# Reading a Nanobody Interface: FlaR, Change by Change

The target is the bacterial DNA topology modulation protein FlaR: MKIQIIGYSGSGKSTLAKTLANHYNLPLLYLDAVNFYDNWQERTFEEKNAIVEKFLNDNPDGWVIDGNYSNIGKRRFEESDITIFLNYNRFYCYKMAKQRFKENKNKKRESCPCIETFDLGFRWWILYQSRTNKRRKKHIENLNKTKNIKLTFKNRKQLEKYLRKNNILN

The starting binder is a nanobody, numbered sequentially from its first residue: QVQLVESGGGLVQAGGSLRLSCAASGFTSSNYVSYWYRQAPGKEREWVAAITGLLPGGEYADSVKGRFTISRDNAKNTVYLQMNSLKPEDTAVYYCYVKGSKSYWGQGTQVTVSA

Every structure and every outcome below is a computer model's view of the interface, not a laboratory result.

## CDR1 and CDR2, near Y24 and M1

Round 1 makes one change, S30N, in CDR1, the first of the nanobody's three binding loops. With S30N, the overall complex is predicted to be much more loosely bound. In the baseline, the binder's S30 only grazes the target's Y24. With asparagine there, the model finds no placement it trusts, so there are no new contacts to read. Such a light touch doesn't explain so large a loss. The starting design remains the baseline.

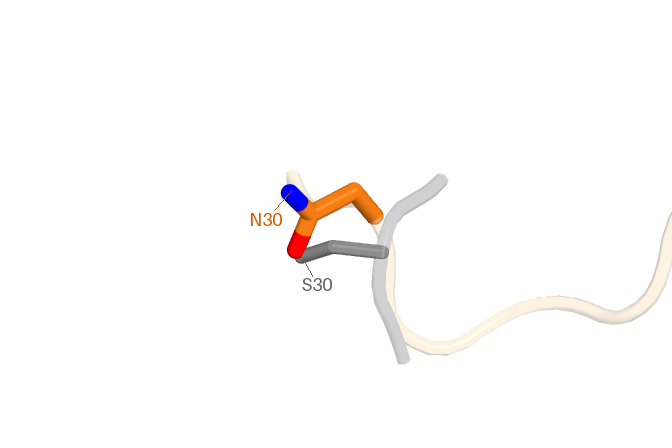
Close-up of S30N, with the old side chain in gray and the new one in orange; target residues would be blue, but none is close enough to be drawn. Each close-up shows one of several predicted models, with close polar atoms joined by dashes; the description keeps to bonds found in a majority of the models.

Round 2 combines N31R in CDR1 with P56I and G57V in CDR2. Here's the takeaway for N31R, P56I and G57V together: predicted binding deteriorates badly. Before the changes, the binder's N31 pairs backbone to backbone with the target's M1, P56 rests against the target's N166, and G57 has no steady contact. Afterwards the model can't dock the binder with any certainty. Three changes arrive at once, so none can be blamed yet. The baseline is unchanged.

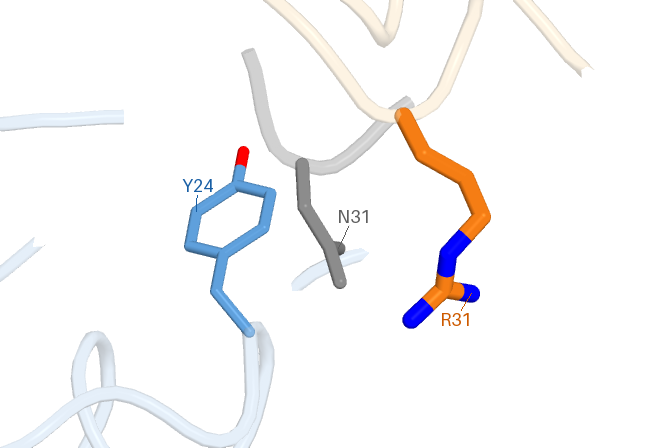
Close-up of N31R, with the target's Y24 drawn.

Round 3 tests G57V by itself. Relative to the running best, G57V makes the binder a much poorer binder of the target, by prediction. So this change alone is enough for a large loss on this baseline, though round 2's other two changes remain unjudged. Glycine has no side chain and valine has a branched one, so the added bulk may be hard for the loop to accommodate here. With no steady contact before and no trusted placement after, that stays a guess. The baseline stands.

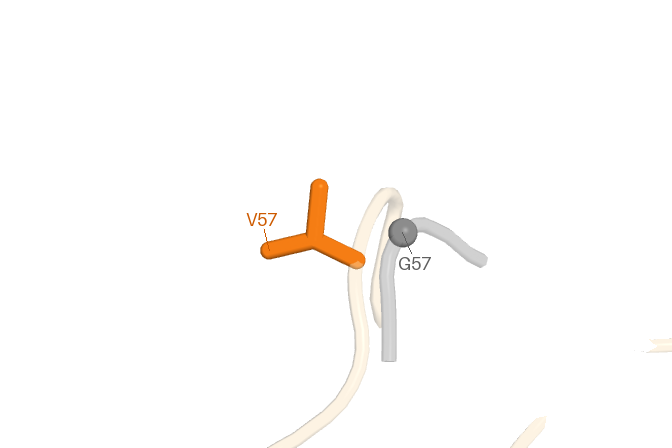
Close-up of G57V; no target residue is close enough to be drawn.

## CDR1 and CDR3, around D61 and D81

Round 4 brings Y32F and V33I in CDR1 together with S101G in CDR3. If Y32F, V33I and S101G are applied to the binder, predicted binding will go down sharply. The binder's Y32 hydrogen-bonds to the target's D61 and lies against it. V33 sits on the target's D81, I82 and I149, while S101 uses its backbone to bond with P60 and D61. Phenylalanine lacks tyrosine's hydroxyl, so losing the Y32 bond may contribute, but the trio can't be untangled. The baseline is kept.

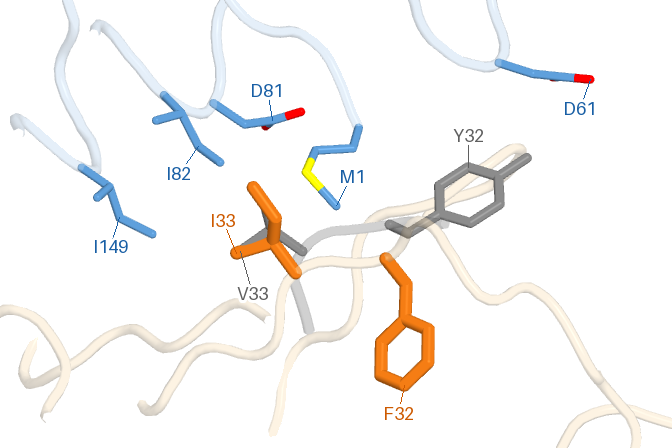
Close-up of Y32F and V33I, with the target's M1, D61, D81, I82 and I149 drawn.

Round 5 changes S30E and Y32N in CDR1 and L54N in CDR2. As for S30E, Y32N and L54N, the binder ends up binding far worse in the model. The binder's L54 nestles among the target's I3, L20, Y24 and I82, and its backbone bonds to Y24 and Y162. Asparagine puts a polar side chain into that largely greasy pocket, a plausible source of trouble. The other two changes may matter as well, and the model offers no reliable new contacts. The baseline doesn't move.

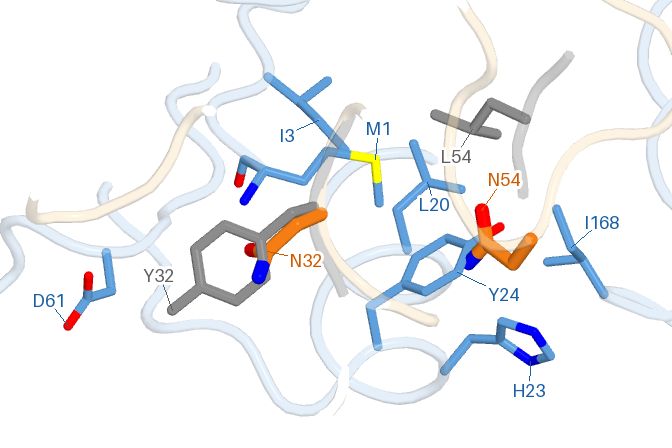
Close-up of Y32N and L54N laid onto the earlier design's pose, with the target's M1, I3, L20, H23, Y24, D61 and I168 drawn.

Round 6 pairs Y32L and Y35D in CDR1 with S101N in CDR3. Once Y32L, Y35D and S101N are made, the binder is expected to grip the target far more loosely than the running best does. Leucine can't replace the hydrogen bond from the binder's Y32 to the target's D61. The binder's Y35 lies close to the target's D81, so Y35D may set two negative charges against each other. That is an inference about one member of a trio, since the new arrangement is unresolved. The baseline carries on.

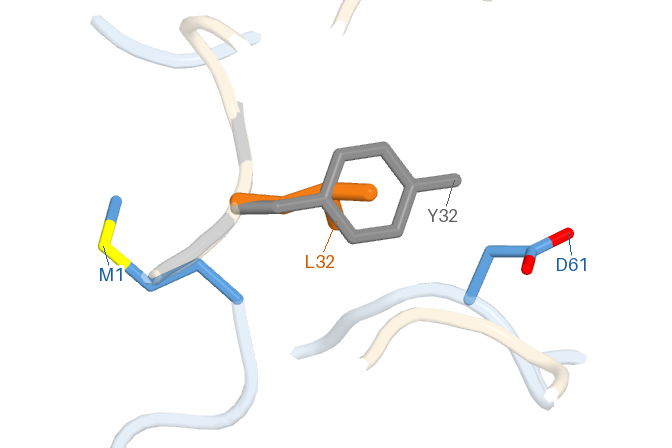
Close-up of Y32L laid onto the earlier design's pose, with the target's M1 and D61 drawn.

Round 7 takes V33I in CDR1, T52S in CDR2 and S101N in CDR3. With V33I, T52S and S101N, the overall complex is predicted to be much more loosely bound. In the baseline, the binder's V33 covers the target's D81, I82 and I149, T52 touches M1, and S101 holds P60 and D61. All three changes are modest in size, and the contacts don't say which one does the damage. V33I and S101N have each now appeared in two losing sets, but never alone. The baseline is retained.

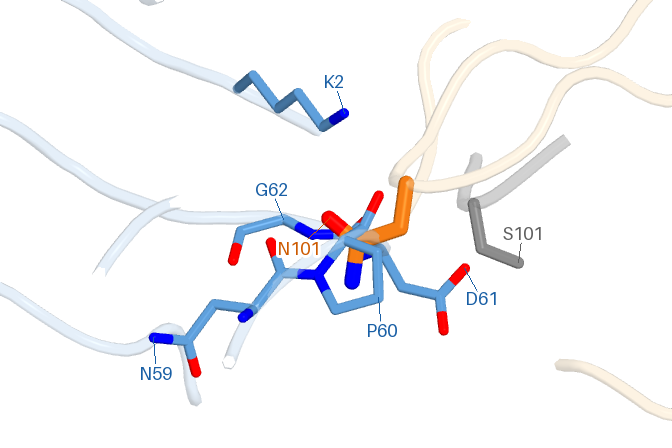
Close-up of S101N laid onto the earlier design's pose, with the target's K2, N59, P60, D61 and G62 drawn.

Round 8 joins S34T in CDR1, P56I in CDR2 and K99R in CDR3. Here's the takeaway for S34T, P56I and K99R: predicted binding deteriorates, plainly though not drastically. The binder's K99 forms a salt bridge with the target's D81, and its side chain hydrogen-bonds to the backbone of E79. Arginine keeps the positive charge, so loss of charge can't be the explanation. S34 has no steady contact to lose, and the contacts leave the result unexplained. The baseline is still the starting design.

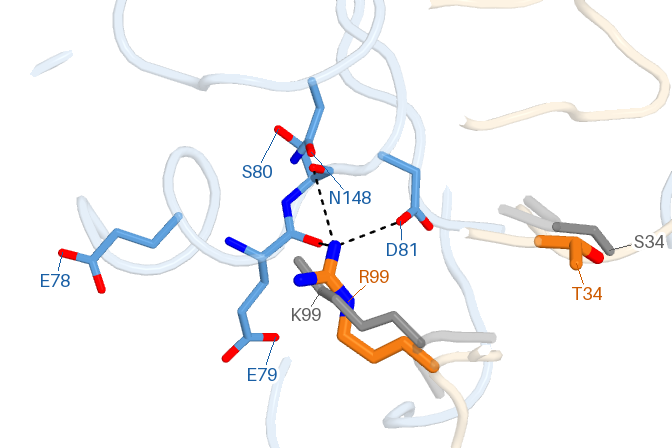
Close-up of S34T and K99R, with the target's E78, E79, S80, D81 and N148 drawn.

## CDR2, along the strand at I149

Round 9 changes T52S and G58S in CDR2 and S103D in CDR3. Relative to the running best, T52S, G58S and S103D make the binder a better binder of the target, by prediction. The whole pose shifts. The binder's W47, in the framework, now lies on the target's K147, and both L54 and L55 reach M1. In exchange, Y32 loses its contacts with D61, and L54 leaves I82. S52 and S58 make only light contacts, and D103 makes none that last. The gain may come from the resettled pose, but no single change earns the credit. All three are carried forward in the new baseline.

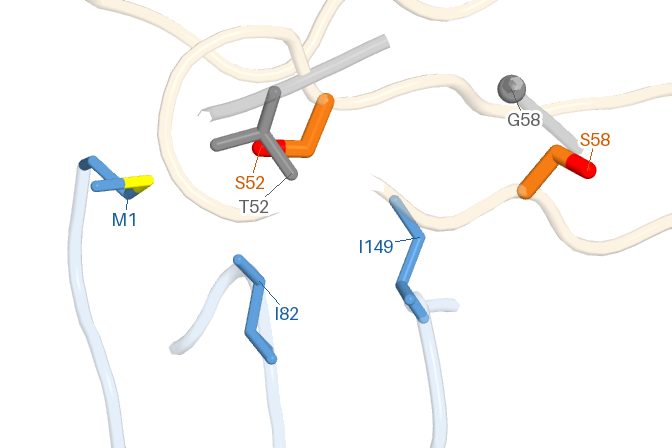
Close-up of T52S and G58S, with the target's M1, I82 and I149 drawn.

Round 10 makes one change in CDR2, L55W. If L55W is applied to the binder, predicted binding will go down sharply. The binder's L55 is now surrounded by the target's M1, Y24, I82, L151 and Y162. Tryptophan is also largely nonpolar, but it is much bigger, and probably too big for a space leucine already fills. The model can't place the variant with confidence. The round 9 design remains the baseline.

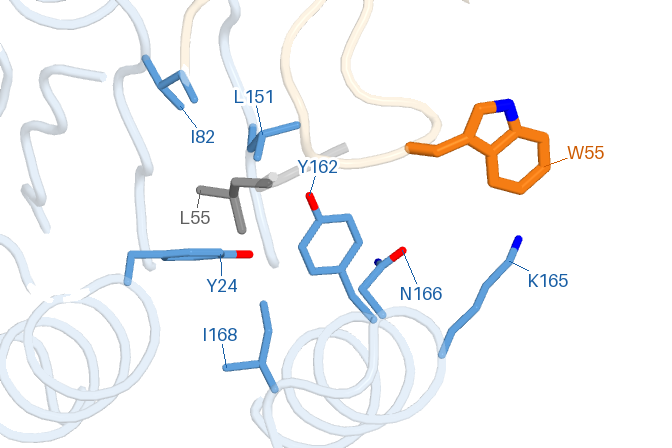
Close-up of L55W laid onto the earlier design's pose, with the target's Y24, I82, L151, Y162, K165, N166 and I168 drawn.

Round 11 tries G57F, again alone. As for G57F, the binder ends up binding far worse in the model. In this baseline, the binder's G57 lightly touches the target's I149. A nonpolar neighbor might seem to invite an aromatic ring, yet phenylalanine is a very large step up from glycine, and its bulk is the likeliest problem. No dependable pose emerges to confirm that. The baseline holds.

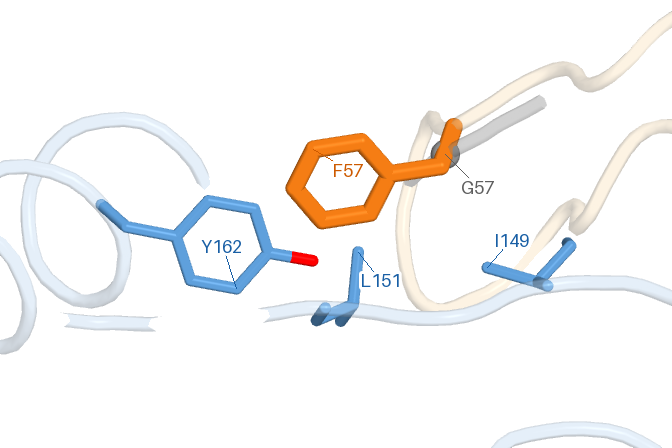
Close-up of G57F, with the target's I149, L151 and Y162 drawn.

Round 12 alters three CDR2 positions: L55V, P56K and E59Q. Once L55V, P56K and E59Q are made, the binder is expected to grip the target far more loosely than the running best does. The binder's P56 contributes a backbone hydrogen bond to the target's Y162 and rests on N166, while E59 lies on N148 and I149. Valine is smaller than leucine, so it may leave the space around L55 underfilled. The other two changes could be just as responsible. The baseline stays put.

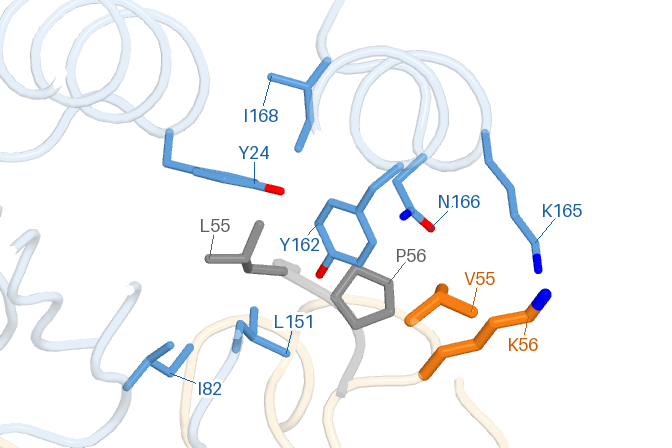
Close-up of L55V and P56K laid onto the earlier design's pose, with the target's Y24, I82, L151, Y162, K165, N166 and I168 drawn.

Round 13 combines A50F and L54V in CDR2 with S101H in CDR3. With A50F, L54V and S101H, the overall complex is predicted to be much more loosely bound. The binder's A50 brushes the target's I149, L54 covers M1 and Y24, and S101 sits on P60 with a backbone bond to D61. Phenylalanine is far larger than alanine and may crowd the strand, though the set can't be separated. The baseline is as before.

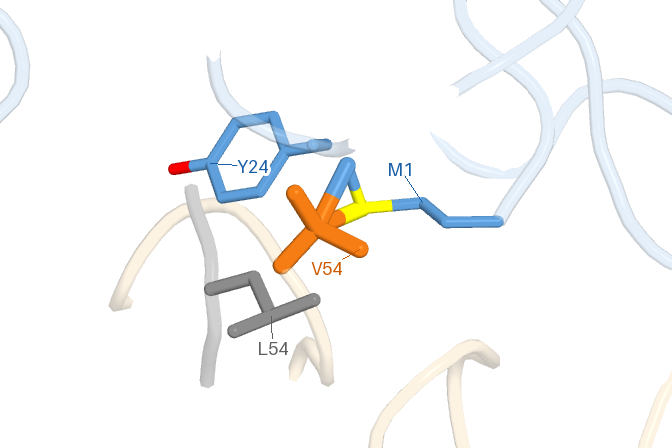
Close-up of L54V, with the target's M1 and Y24 drawn.

Round 14 puts Y32Q in CDR1, S52R in CDR2 and S101Y in CDR3. Here's the takeaway for Y32Q, S52R and S101Y: predicted binding deteriorates badly. The binder's S52 lightly touches the target's M1, I82 and I149. Arginine would bring a long, charged side chain to those nonpolar neighbors, a likely mismatch. Y32 and S101 change too, so the fault can't be assigned. The round 9 design is still the baseline.

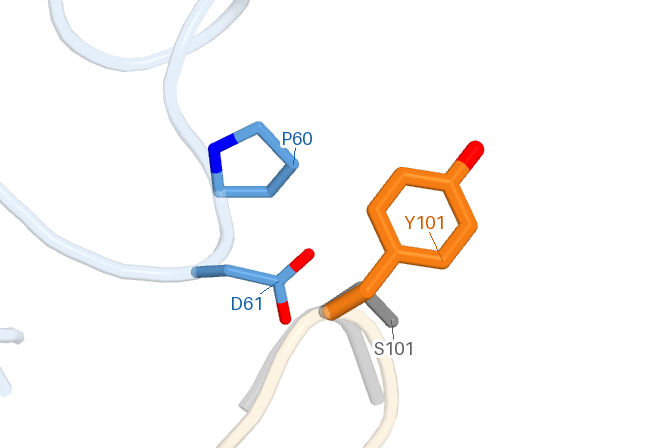
Close-up of S101Y laid onto the earlier design's pose, with the target's P60 and D61 drawn.

## CDR2 at N166, with CDR1 and CDR3 alongside

Round 15 makes P56I by itself. Relative to the running best, P56I makes the binder a better binder of the target, by prediction. The binder's residue 56 keeps its backbone bond to the target's Y162 and its place on N166, and its backbone gains a second bond, to N166. Nearby, L55 picks up I3 and gives up L151. The added hydrogen bond is a reasonable explanation. P56I sat in two losing sets on the starting design, so its company or its background matters. I56 joins the baseline.

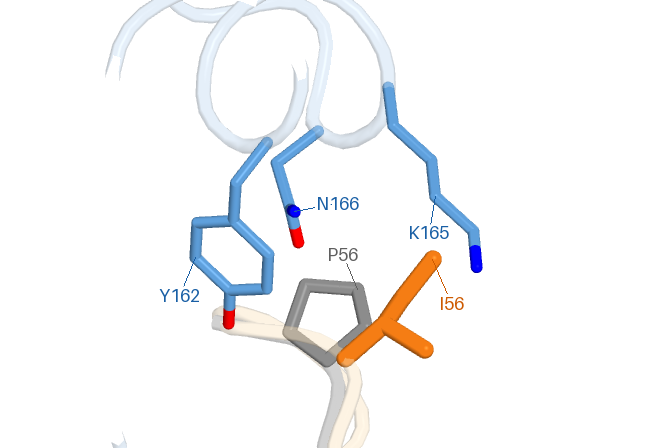
Close-up of P56I, with the target's Y162, K165 and N166 drawn.

Round 16 changes S52T, G57N and S58V, all in CDR2. If S52T, G57N and S58V are applied to the binder, predicted binding will go down sharply. All three of the binder's original residues lightly touch the target's I149. Asparagine at 57 is polar and bulkier than glycine, which may suit that nonpolar neighbor poorly. S52T also restores the starting residue at 52, so several explanations remain open. The round 15 design stays the baseline.

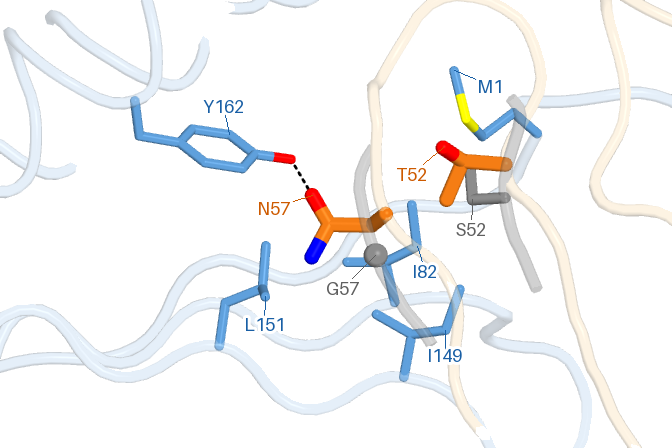
Close-up of S52T and G57N, with the target's M1, I82, I149, L151 and Y162 drawn.

Round 17 takes S29T in CDR1, I56D in CDR2 and G100R in CDR3. As for S29T, I56D and G100R, the binder ends up binding far worse in the model. The binder's G100 sits close to the target's K2, P60 and D61, where a side chain as large as arginine may not fit. I56D also replaces a nonpolar residue with a charged one, and the two effects can't be told apart. The baseline is untouched.

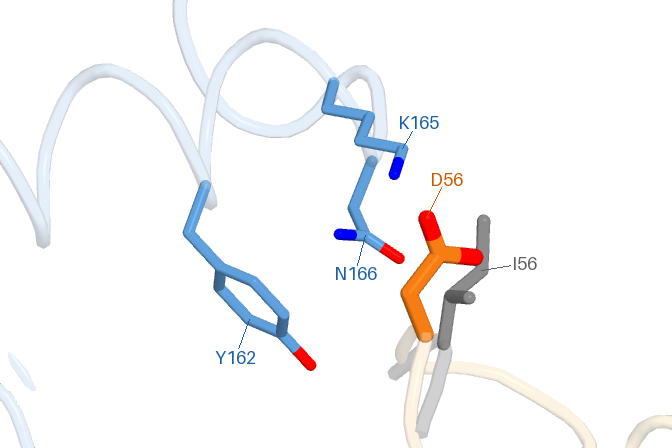
Close-up of I56D, with the target's Y162, K165 and N166 drawn.

Round 18 combines N31R in CDR1, G57V in CDR2 and K102R in CDR3. Once N31R, G57V and K102R are made, the binder is expected to grip the target more tightly than the running best does. The binder's R31 pairs backbone to backbone with the target's M1, and its side chain bonds to the backbone of Y24. V57 now lies on I149 and L151, and Y32 regains D61. L55 gives up I3 and L20, E59 gives up N148, and R102 has no steady contact. The new contacts at 31 and 57 plausibly outweigh those losses, but the credit is shared. All three changes enter the baseline.

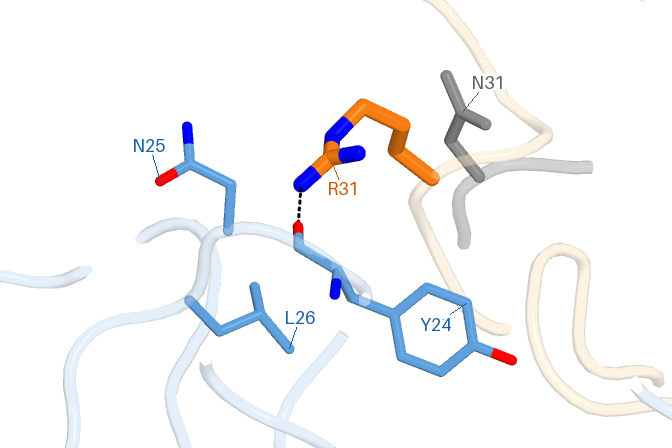
Close-up of N31R, with the target's Y24, N25 and L26 drawn.

This is the best design overall, predicted to bind far better than the start. It carries N31R, T52S, P56I, G57V, G58S, K102R and S103D: QVQLVESGGGLVQAGGSLRLSCAASGFTSSRYVSYWYRQAPGKEREWVAAISGLLIVSEYADSVKGRFTISRDNAKNTVYLQMNSLKPEDTAVYYCYVKGSRDYWGQGTQVTVSA

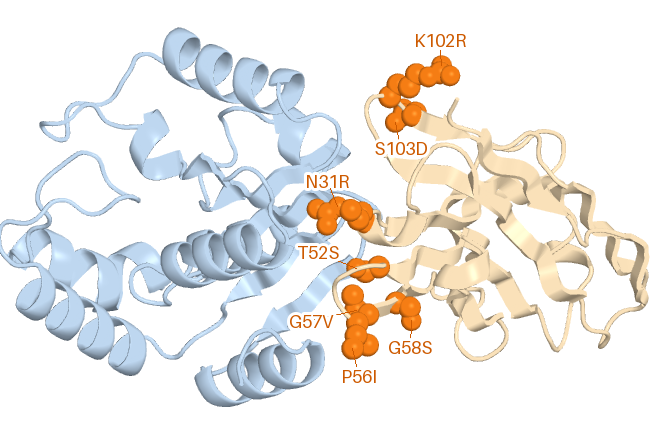
The whole final complex, with the target in pale blue, the binder in pale orange, and the side chains that differ from the start shown as orange spheres.

## What this target wants from a binder

The predictions favor a nonpolar CDR2 set against the target's M1, Y24, I82, I149 and Y162. Leucine looks best at 55: tryptophan fails there alone, and valine fails in company. Leucine is also the safe choice at 54, where asparagine and valine each lose as part of a set. Isoleucine at 56 is the best-supported single improvement, at least on the round 9 background.

Position 57 teaches caution. Valine alone fails on the starting design, yet belongs to a winning set later, while phenylalanine fails alone. Moderate nonpolar bulk seems acceptable only in the right surroundings.

In CDR1, the predictions favor arginine at 31, which reaches the backbone of Y24, and tyrosine at 32, which can bond to D61. Every replacement tried at 32 loses, though always alongside other changes, and round 9 improves even without that bond. Serine at 30 is best left alone.

In CDR3, the best design keeps lysine at 99, near the acidic stretch of E78, E79 and D81, glycine at 100 and serine at 101, beside P60 and D61. Replacements at all three lose, but only in mixed sets.

What to avoid, then, is oversized side chains at tight CDR2 positions and, more tentatively, polar or charged ones against the nonpolar patch. A change that fails on one background also deserves another look once the pose around it has shifted.